Scientist: A helical tyrosine sits between a sheet face and a C-terminal loop on our target, a bacterial HigB family toxin from a type II toxin-antitoxin system.

The target sequence is: MRIISKKTLKDFYKNPKYIDSKSALESWHKEVLKQDWSNPNEIKEMYRSASIIGDEKVVFNISGNKYRLIVTVNYYAKIVFVKFIETHKQYDKIDIKDL

The starting nanobody is: QVQLVESGGGVVQPGRSLRLSCAASGFTDFVYLEGWYRQAPGKQRELVASIRSITGSTTYADSVKGRFTISRDNSKNTMYLQMNSLKPEDTAVYYCARLSRGFGYNAPLYIYWGQGTQVTVSS

Folding the sequences together gives this model.
């Protein structure tokens, strides 16, 4: 797969708060470069803890269950778009009742 | 054009069931939560049930626990509320809601609302 972009990963772990994500994000990046995914099931076979949100959105767990990496995938073009990274705690703090 | 469309409301007798649907279309954002709110005449809008996108964790208002079930079909981009053992106190306009963010660094949170569907429980 092509990955757009490694800069987004680097910008995240350059923050000292998130430096422990560096090794896992770099390993994820190297591994995904080798892949040729045609559908979401192939991602789930390789990354069993990944979540498929609709057909194109994928959430990876990074550094165990500490970080979430949100991507979109164009299966025709073979591109993974890195959208954002957040901590599991940041996800859990969001509550619909605060609307 | 983003849109949430509720369906399945109606007039039913106490003790009966209804199933509400909320179909989402046109969204390109990342959904955190989806939920059902209701507003009865003269009352404030209240959260009925919610479901988290990644974990599937659910919450319920105490007044509906054991009677209502929220679920989601990701392949249809549709959320459901199964309402069993309906009571006159469940009479309200029911709204679906979606809490999302755009992609990108520090993208803000957004809430989207459907138009509402009337549920009336009367003998």
């Amino acid at each position: 797969m092509r990955i757009i972009s490694k800069k987004t990963l680097k910008d995240f772990y350059k923050n000292p708060k998130y430096i422990d994500s560096k090794s896992a994000l770099e390993s994820w990046h190297k591994e995904v470069l080798k892949q040729d995914w045609s559908n979401p099931n192939e991602i789930k076979e390789m990354y069993r803890s990944a979540s498929i949100i609709g057909d194109e959105k994928v959430v990876f767990n990074i550094s165990g269950n500490k970080y979430r990496l949100i991507v979109t995938v164009n299966y025709y073009a073979k591109i993974v778009f890195v959208k954002f990274i957040e901590t599991h705690k940041q996800y859990d703090k969001i509550d619909i009742k605060d609307l | 054009q983003v849109q949430l469309v509720e369906s399945g409301g109606g007039v039913v007798q106490p003790g009966r069931s209804l199933r509400l649907s909320c179909a989402a279309s046109g969204f390109t954002d990342f959904v955190y939560l989806e939920g059902w709110y209701r507003q009865a005449p003269g009352k404030q809008r209240e959260l009925v049930a919610s479901i988290r996108s990644i974990t599937g964790s659910t919450t319920y208002a105490d007044s509906v626990k054991g009677r209502f079930t929220i679920s989601r079909d990701n392949s249809k981009n549709t959320m459901y509320l199964q309402m069993n053992s309906l009571k006159p106190e469940d009479t309200a306009v029911y709204y679906c809601a979606r809490l999302s963010r755009g992609f990108g660094y520090n993208a803000p949170l957004y809430i989207y609302w459907g138009q509402g569907t009337q549920v009336t429980v009367s003998s």

How do they meet?

Colleague: Every structure and binding outcome here comes from computation, not measurement. Numbering is sequential along each chain, with no antibody scheme. That tyrosine is target Y91, surrounded by binder Y32 in CDR1 and R52, S53 and I54 in CDR2. Binder F30 and F103 rest on the sheet.

Scientist: What does L33I do in CDR1?

Colleague: Predicted binding is stronger, so this becomes the working design. Both side chains touch target loop residues I94, D95 and I96, leaving the gain unexplained by contacts.

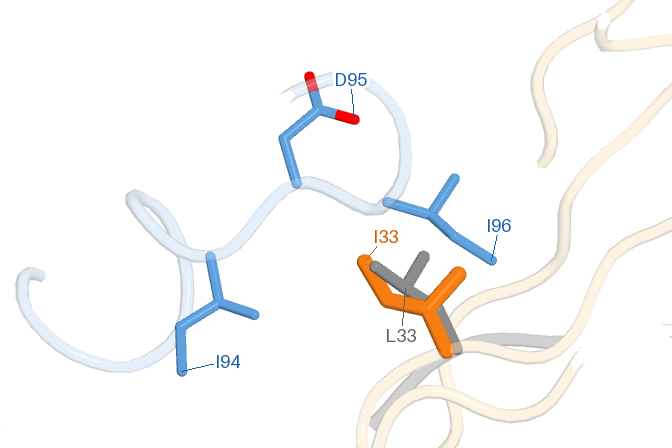
L33I beside target I94, D95 and I96, with the old side chain gray, the new orange and target residues blue. In every panel, a dashed line is a polar contact in that particular model; the text follows the consensus of the predictions, so the two can differ.

Scientist: What about R52K+I54L+F103L?

Colleague: The predicted effect is negative. Binder position 52 trades a hydrogen bond to target Y91's backbone for one to D92's, position 54 keeps its partners, and position 103 loses target T72 and F84. This variant alone cannot apportion the loss.

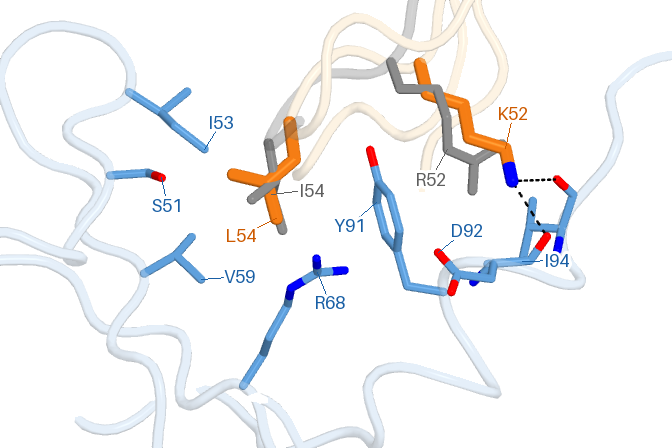
R52K and I54L near target V59, Y91, D92 and I94.

Scientist: And just R52K+I54L?

Colleague: Predicted binding is far weaker. Binder R52 donates hydrogen bonds to the backbone of target Y91 and I94, but this variant has no reliable placement for comparison. Apparently F103L softens the pair's cost.

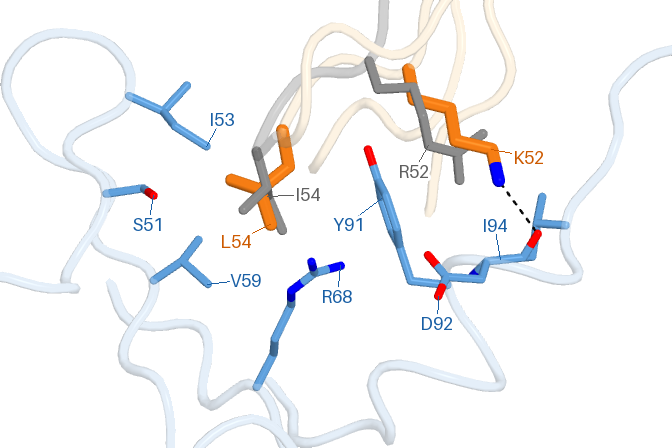
R52K and I54L beside target R68, Y91 and I94.

Scientist: How does Y32V+F103T+L109M fare?

Colleague: It is predicted to impair binding severely, leaving the geometry uncertain. Valine cannot reproduce binder Y32's hydrogen bond to target E86. That may matter, but the other replacements also alter side chains touching the target's sheet and I94.

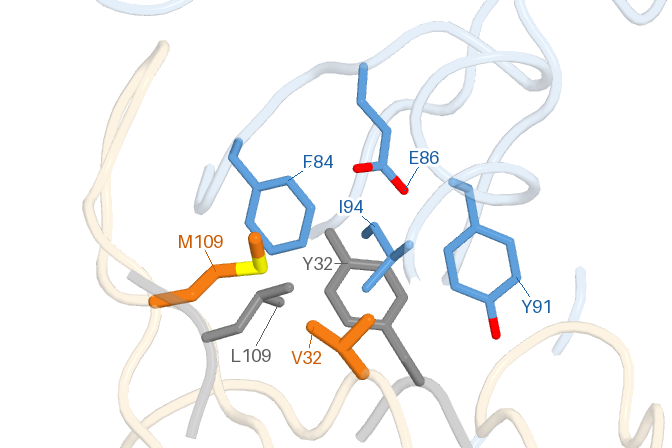
Y32V and L109M near target E86, Y91 and I94.

Scientist: What does I54L do alone?

Colleague: The predicted effect is strongly negative, with no dependable arrangement. Binder I54 nestles against target V59, R68 and Y91. Leucine branches farther from the backbone, which may fit poorly in this version of the binder.

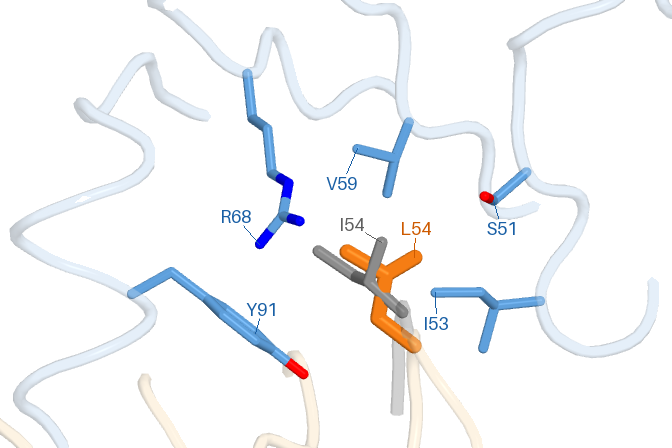
I54L beside target V59, R68 and Y91.

Scientist: And I33S+R52K+I54L?

Colleague: It is predicted to improve binding and becomes the working design. Binder S33 gives up contact with target I94 but hydrogen bonds to I96's backbone. Binder K52 keeps arginine's backbone bonds and adds contact with target D95, while binder L54 also reaches target I53. Binder F30 and Y32 gain interactions with target Y91.

Only I33S separates this from the much poorer R52K+I54L, so serine makes the difference in this setting, perhaps by anchoring the target loop with its small hydroxyl side chain.

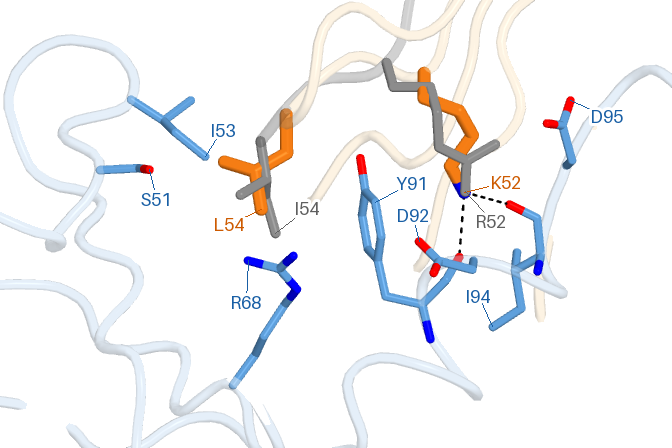
R52K and I54L near target I53, Y91, I94 and D95.

Scientist: What happens with Y32F?

Colleague: Predicted binding is much weaker, and the complex is unresolved. The ring survives, but the hydroxyl suited to bonding target E86 is gone, suggesting that an aromatic surface alone is insufficient.

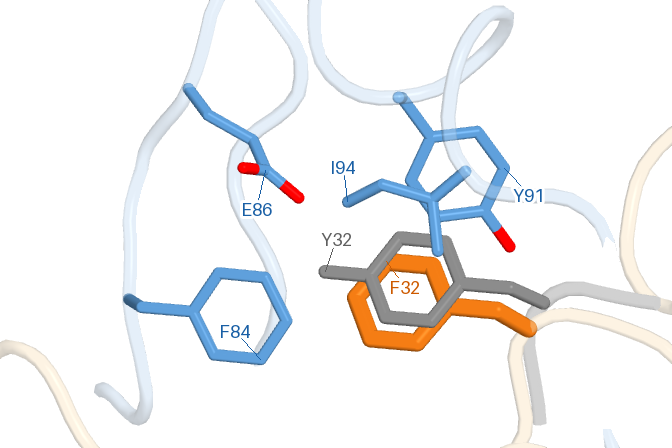
Y32F beside target E86, Y91 and I94.

Scientist: How about S50Q+T59D in CDR2?

Colleague: The predicted effect is sharply negative, without a trustworthy structure. Binder S50 grazes the target loop and T59 leans on target K97. Glutamine might crowd the loop, or aspartate might lose threonine's packing.

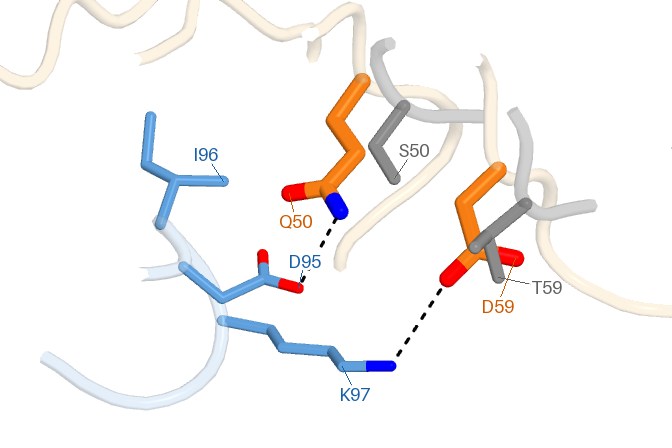
S50Q and T59D near target D95, I96 and K97.

Scientist: And D29W+T59E+R98I?

Colleague: Together they are predicted to impair binding. Binder D29 only brushes target K57, whereas tryptophan engages K57, T72 and K83. Meanwhile binder F103 loses target K57, I70 and K83, so the rings may compete for space. Binder positions 59 and 98 keep their partners.

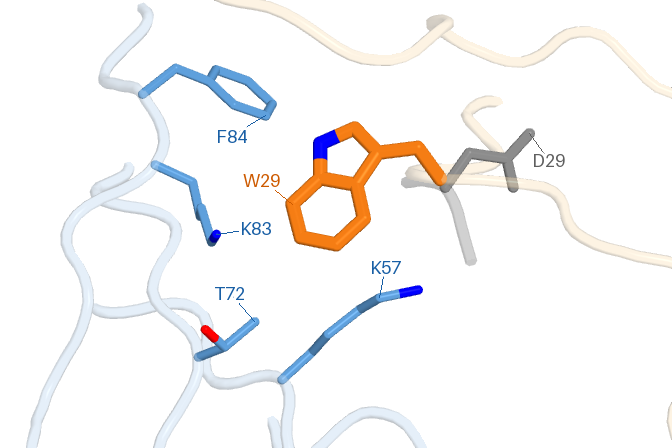
D29W beside target K57, T72 and K83.

Scientist: What does F103I do in CDR3?

Colleague: Predicted binding is weaker. Phenylalanine spans target K57, I70, T72, K83 and F84, while isoleucine retains only K83. Branching near the backbone may keep it from lying along both lysines.

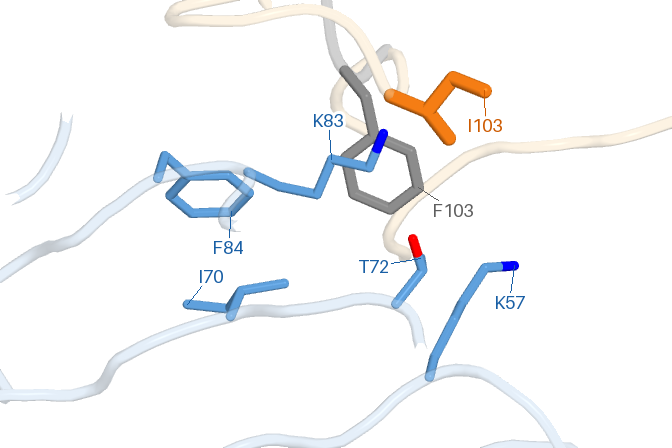
F103I near target K57, I70, T72, K83 and F84.

Scientist: And Y32I?

Colleague: It has a large negative predicted effect, and no clear docking emerges. Isoleucine offers neither a hydroxyl for target E86 nor a flat ring against Y91 and I94, which probably explains the loss.

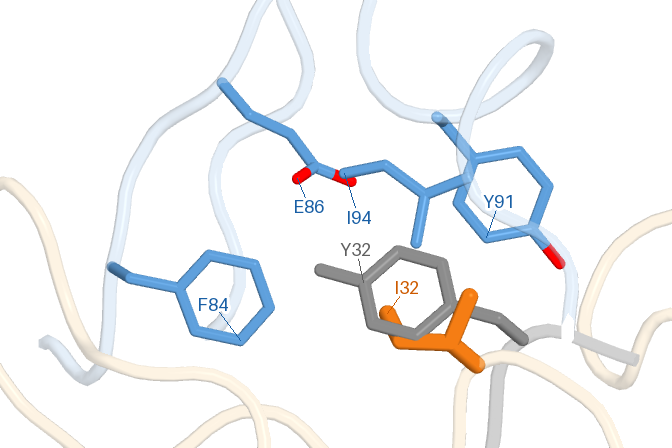
Y32I beside target E86, Y91 and I94.

Scientist: What about D29Q+S50K?

Colleague: Predicted binding is far weaker, with the new contacts uncertain. Both original residues merely skim the target. Lengthening binder S50 again accompanies a loss, suggesting limited room by the target loop, though neither variant isolates it.

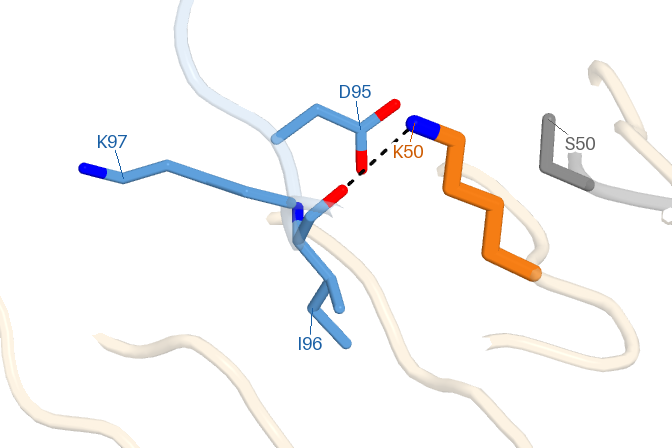
S50K near target D95, I96 and K97.

Scientist: How does F30V fare?

Colleague: It is predicted to impair binding greatly, and the nanobody cannot be placed reliably. Binder F30 bridges target I53, V59, I70, F84 and Y91. Valine is probably too small to cover that hydrophobic patch.

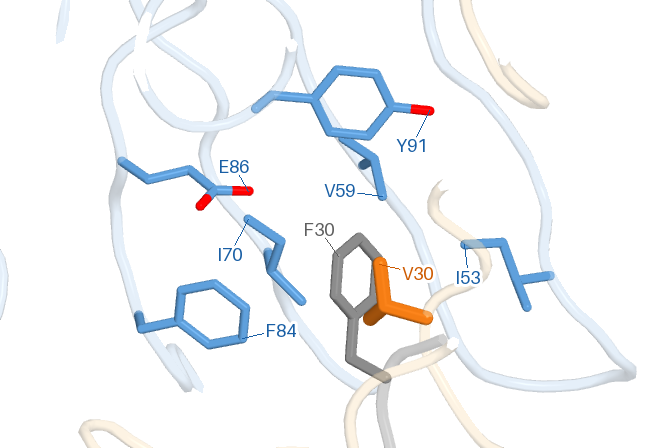
F30V beside target I53, V59, I70, F84 and Y91.

Scientist: And S33E+L54I?

Colleague: The predicted effect is negative. Binder E33 keeps the bond to target I96's backbone but brings its negative charge near target D95. Binder I54 loses target I53. Repulsion and reduced packing could both contribute.

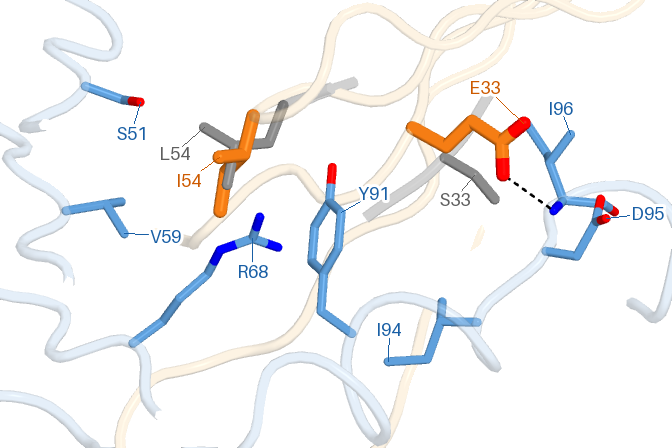
S33E and L54I near target V59, Y91, D95 and I96.

Scientist: What happens with L54R+F103M?

Colleague: Much weaker binding is predicted. Binder R54 retains target Y91 but abandons I53, V59 and R68, plausibly because a positive charge suits neither hydrophobic neighbors nor another arginine. Binder M103 also covers less sheet, so the cause may be shared.

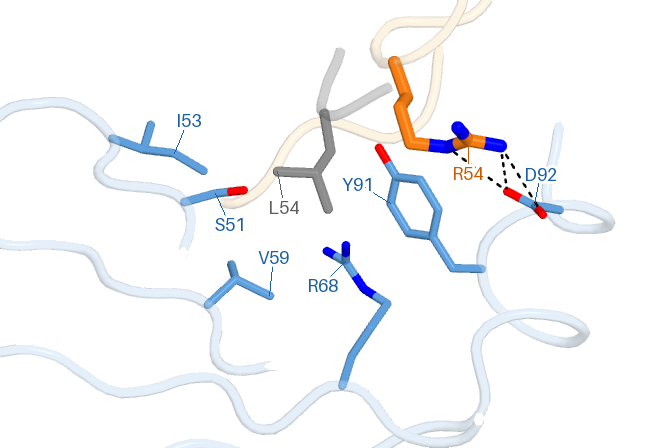
L54R beside target I53, V59, R68 and Y91.

Scientist: How about F30W+K52M?

Colleague: The predicted effect is strongly negative, with no credible bound arrangement. Tryptophan may overfill phenylalanine's patch, and methionine cannot donate lysine's hydrogen bonds to the backbone of target Y91 and I94. Either could be responsible.

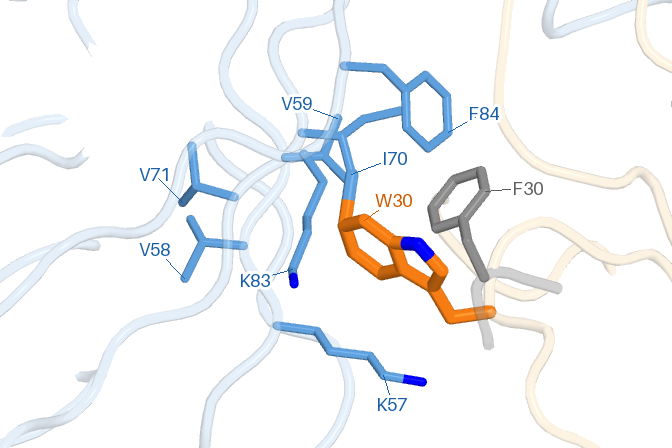
F30W near target V59, I70 and F84.

Scientist: And F103L+I111V?

Colleague: Predicted binding is far stronger, making this the working design. Binder L103 keeps only target K57 and K83, while V111, like isoleucine, touches target L99. Binder A97, R101 and W113 gain contacts with target I96, F84 and L99, respectively. Smaller side chains may let CDR3 settle better, though neither replacement earns sole credit.

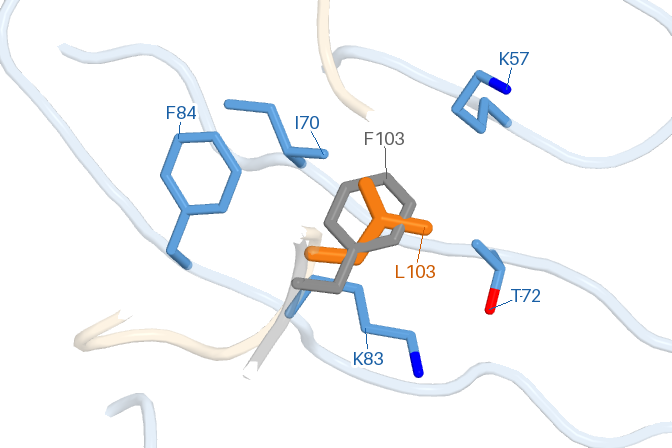
F103L beside target K57, I70, T72, K83 and F84.

Scientist: What does L103D do?

Colleague: It is predicted to impair binding heavily. Aspartate forms a salt bridge with target K83 but loses K57. Binder S53 also loses its bond to target Y91, and binder W113 leaves target L99. An exposed charge pair may not repay lost packing against the lysines' hydrocarbon stems.

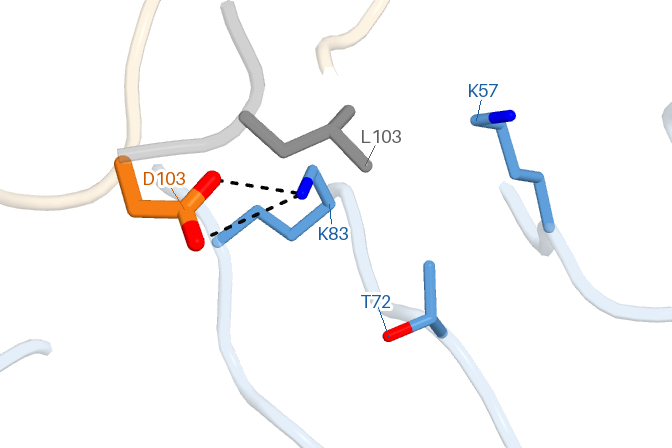
L103D near target K57, T72 and K83.

Scientist: Which design ranks highest overall?

Colleague: The one carrying L33S+R52K+I54L+F103L+I111V relative to the start, with far stronger predicted binding and a confidently modelled interface.

Its sequence is: QVQLVESGGGVVQPGRSLRLSCAASGFTDFVYSEGWYRQAPGKQRELVASIKSLTGSTTYADSVKGRFTISRDNSKNTMYLQMNSLKPEDTAVYYCARLSRGLGYNAPLYVYWGQGTQVTVSS

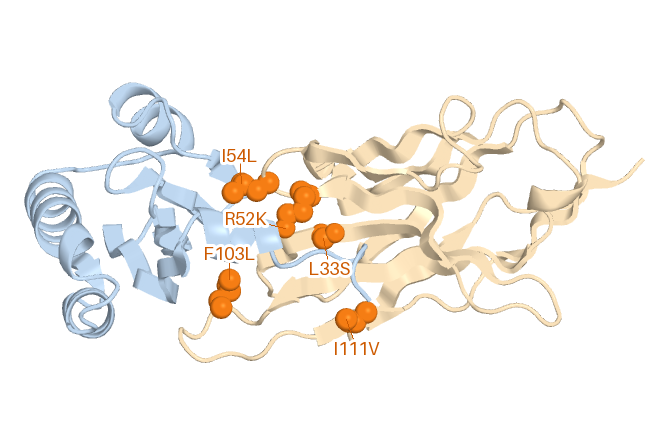
The final complex, with the target pale blue, the binder pale orange and side chains differing from the start as orange spheres.

Scientist: What does this target want from a binder?

Colleague: The predictions favor enclosing target Y91, with binder F30 covering the hydrophobic sheet and binder Y32 offering its hydroxyl to target E86. They favor a small polar S33 and a hydrogen-bond donor, K52, reaching the target's backbone. Hydrophobic binder L54 suits that combination, though not as a lone replacement. In CDR3, they favor L103 against the target's lysines, together with binder V111.

They disfavor replacing binder Y32, shrinking F30, or putting isoleucine or aspartate at 103. Combined variants also caution, less decisively, against tryptophan at 30, acid at 33, long side chains at 50, methionine at 52 and arginine at 54.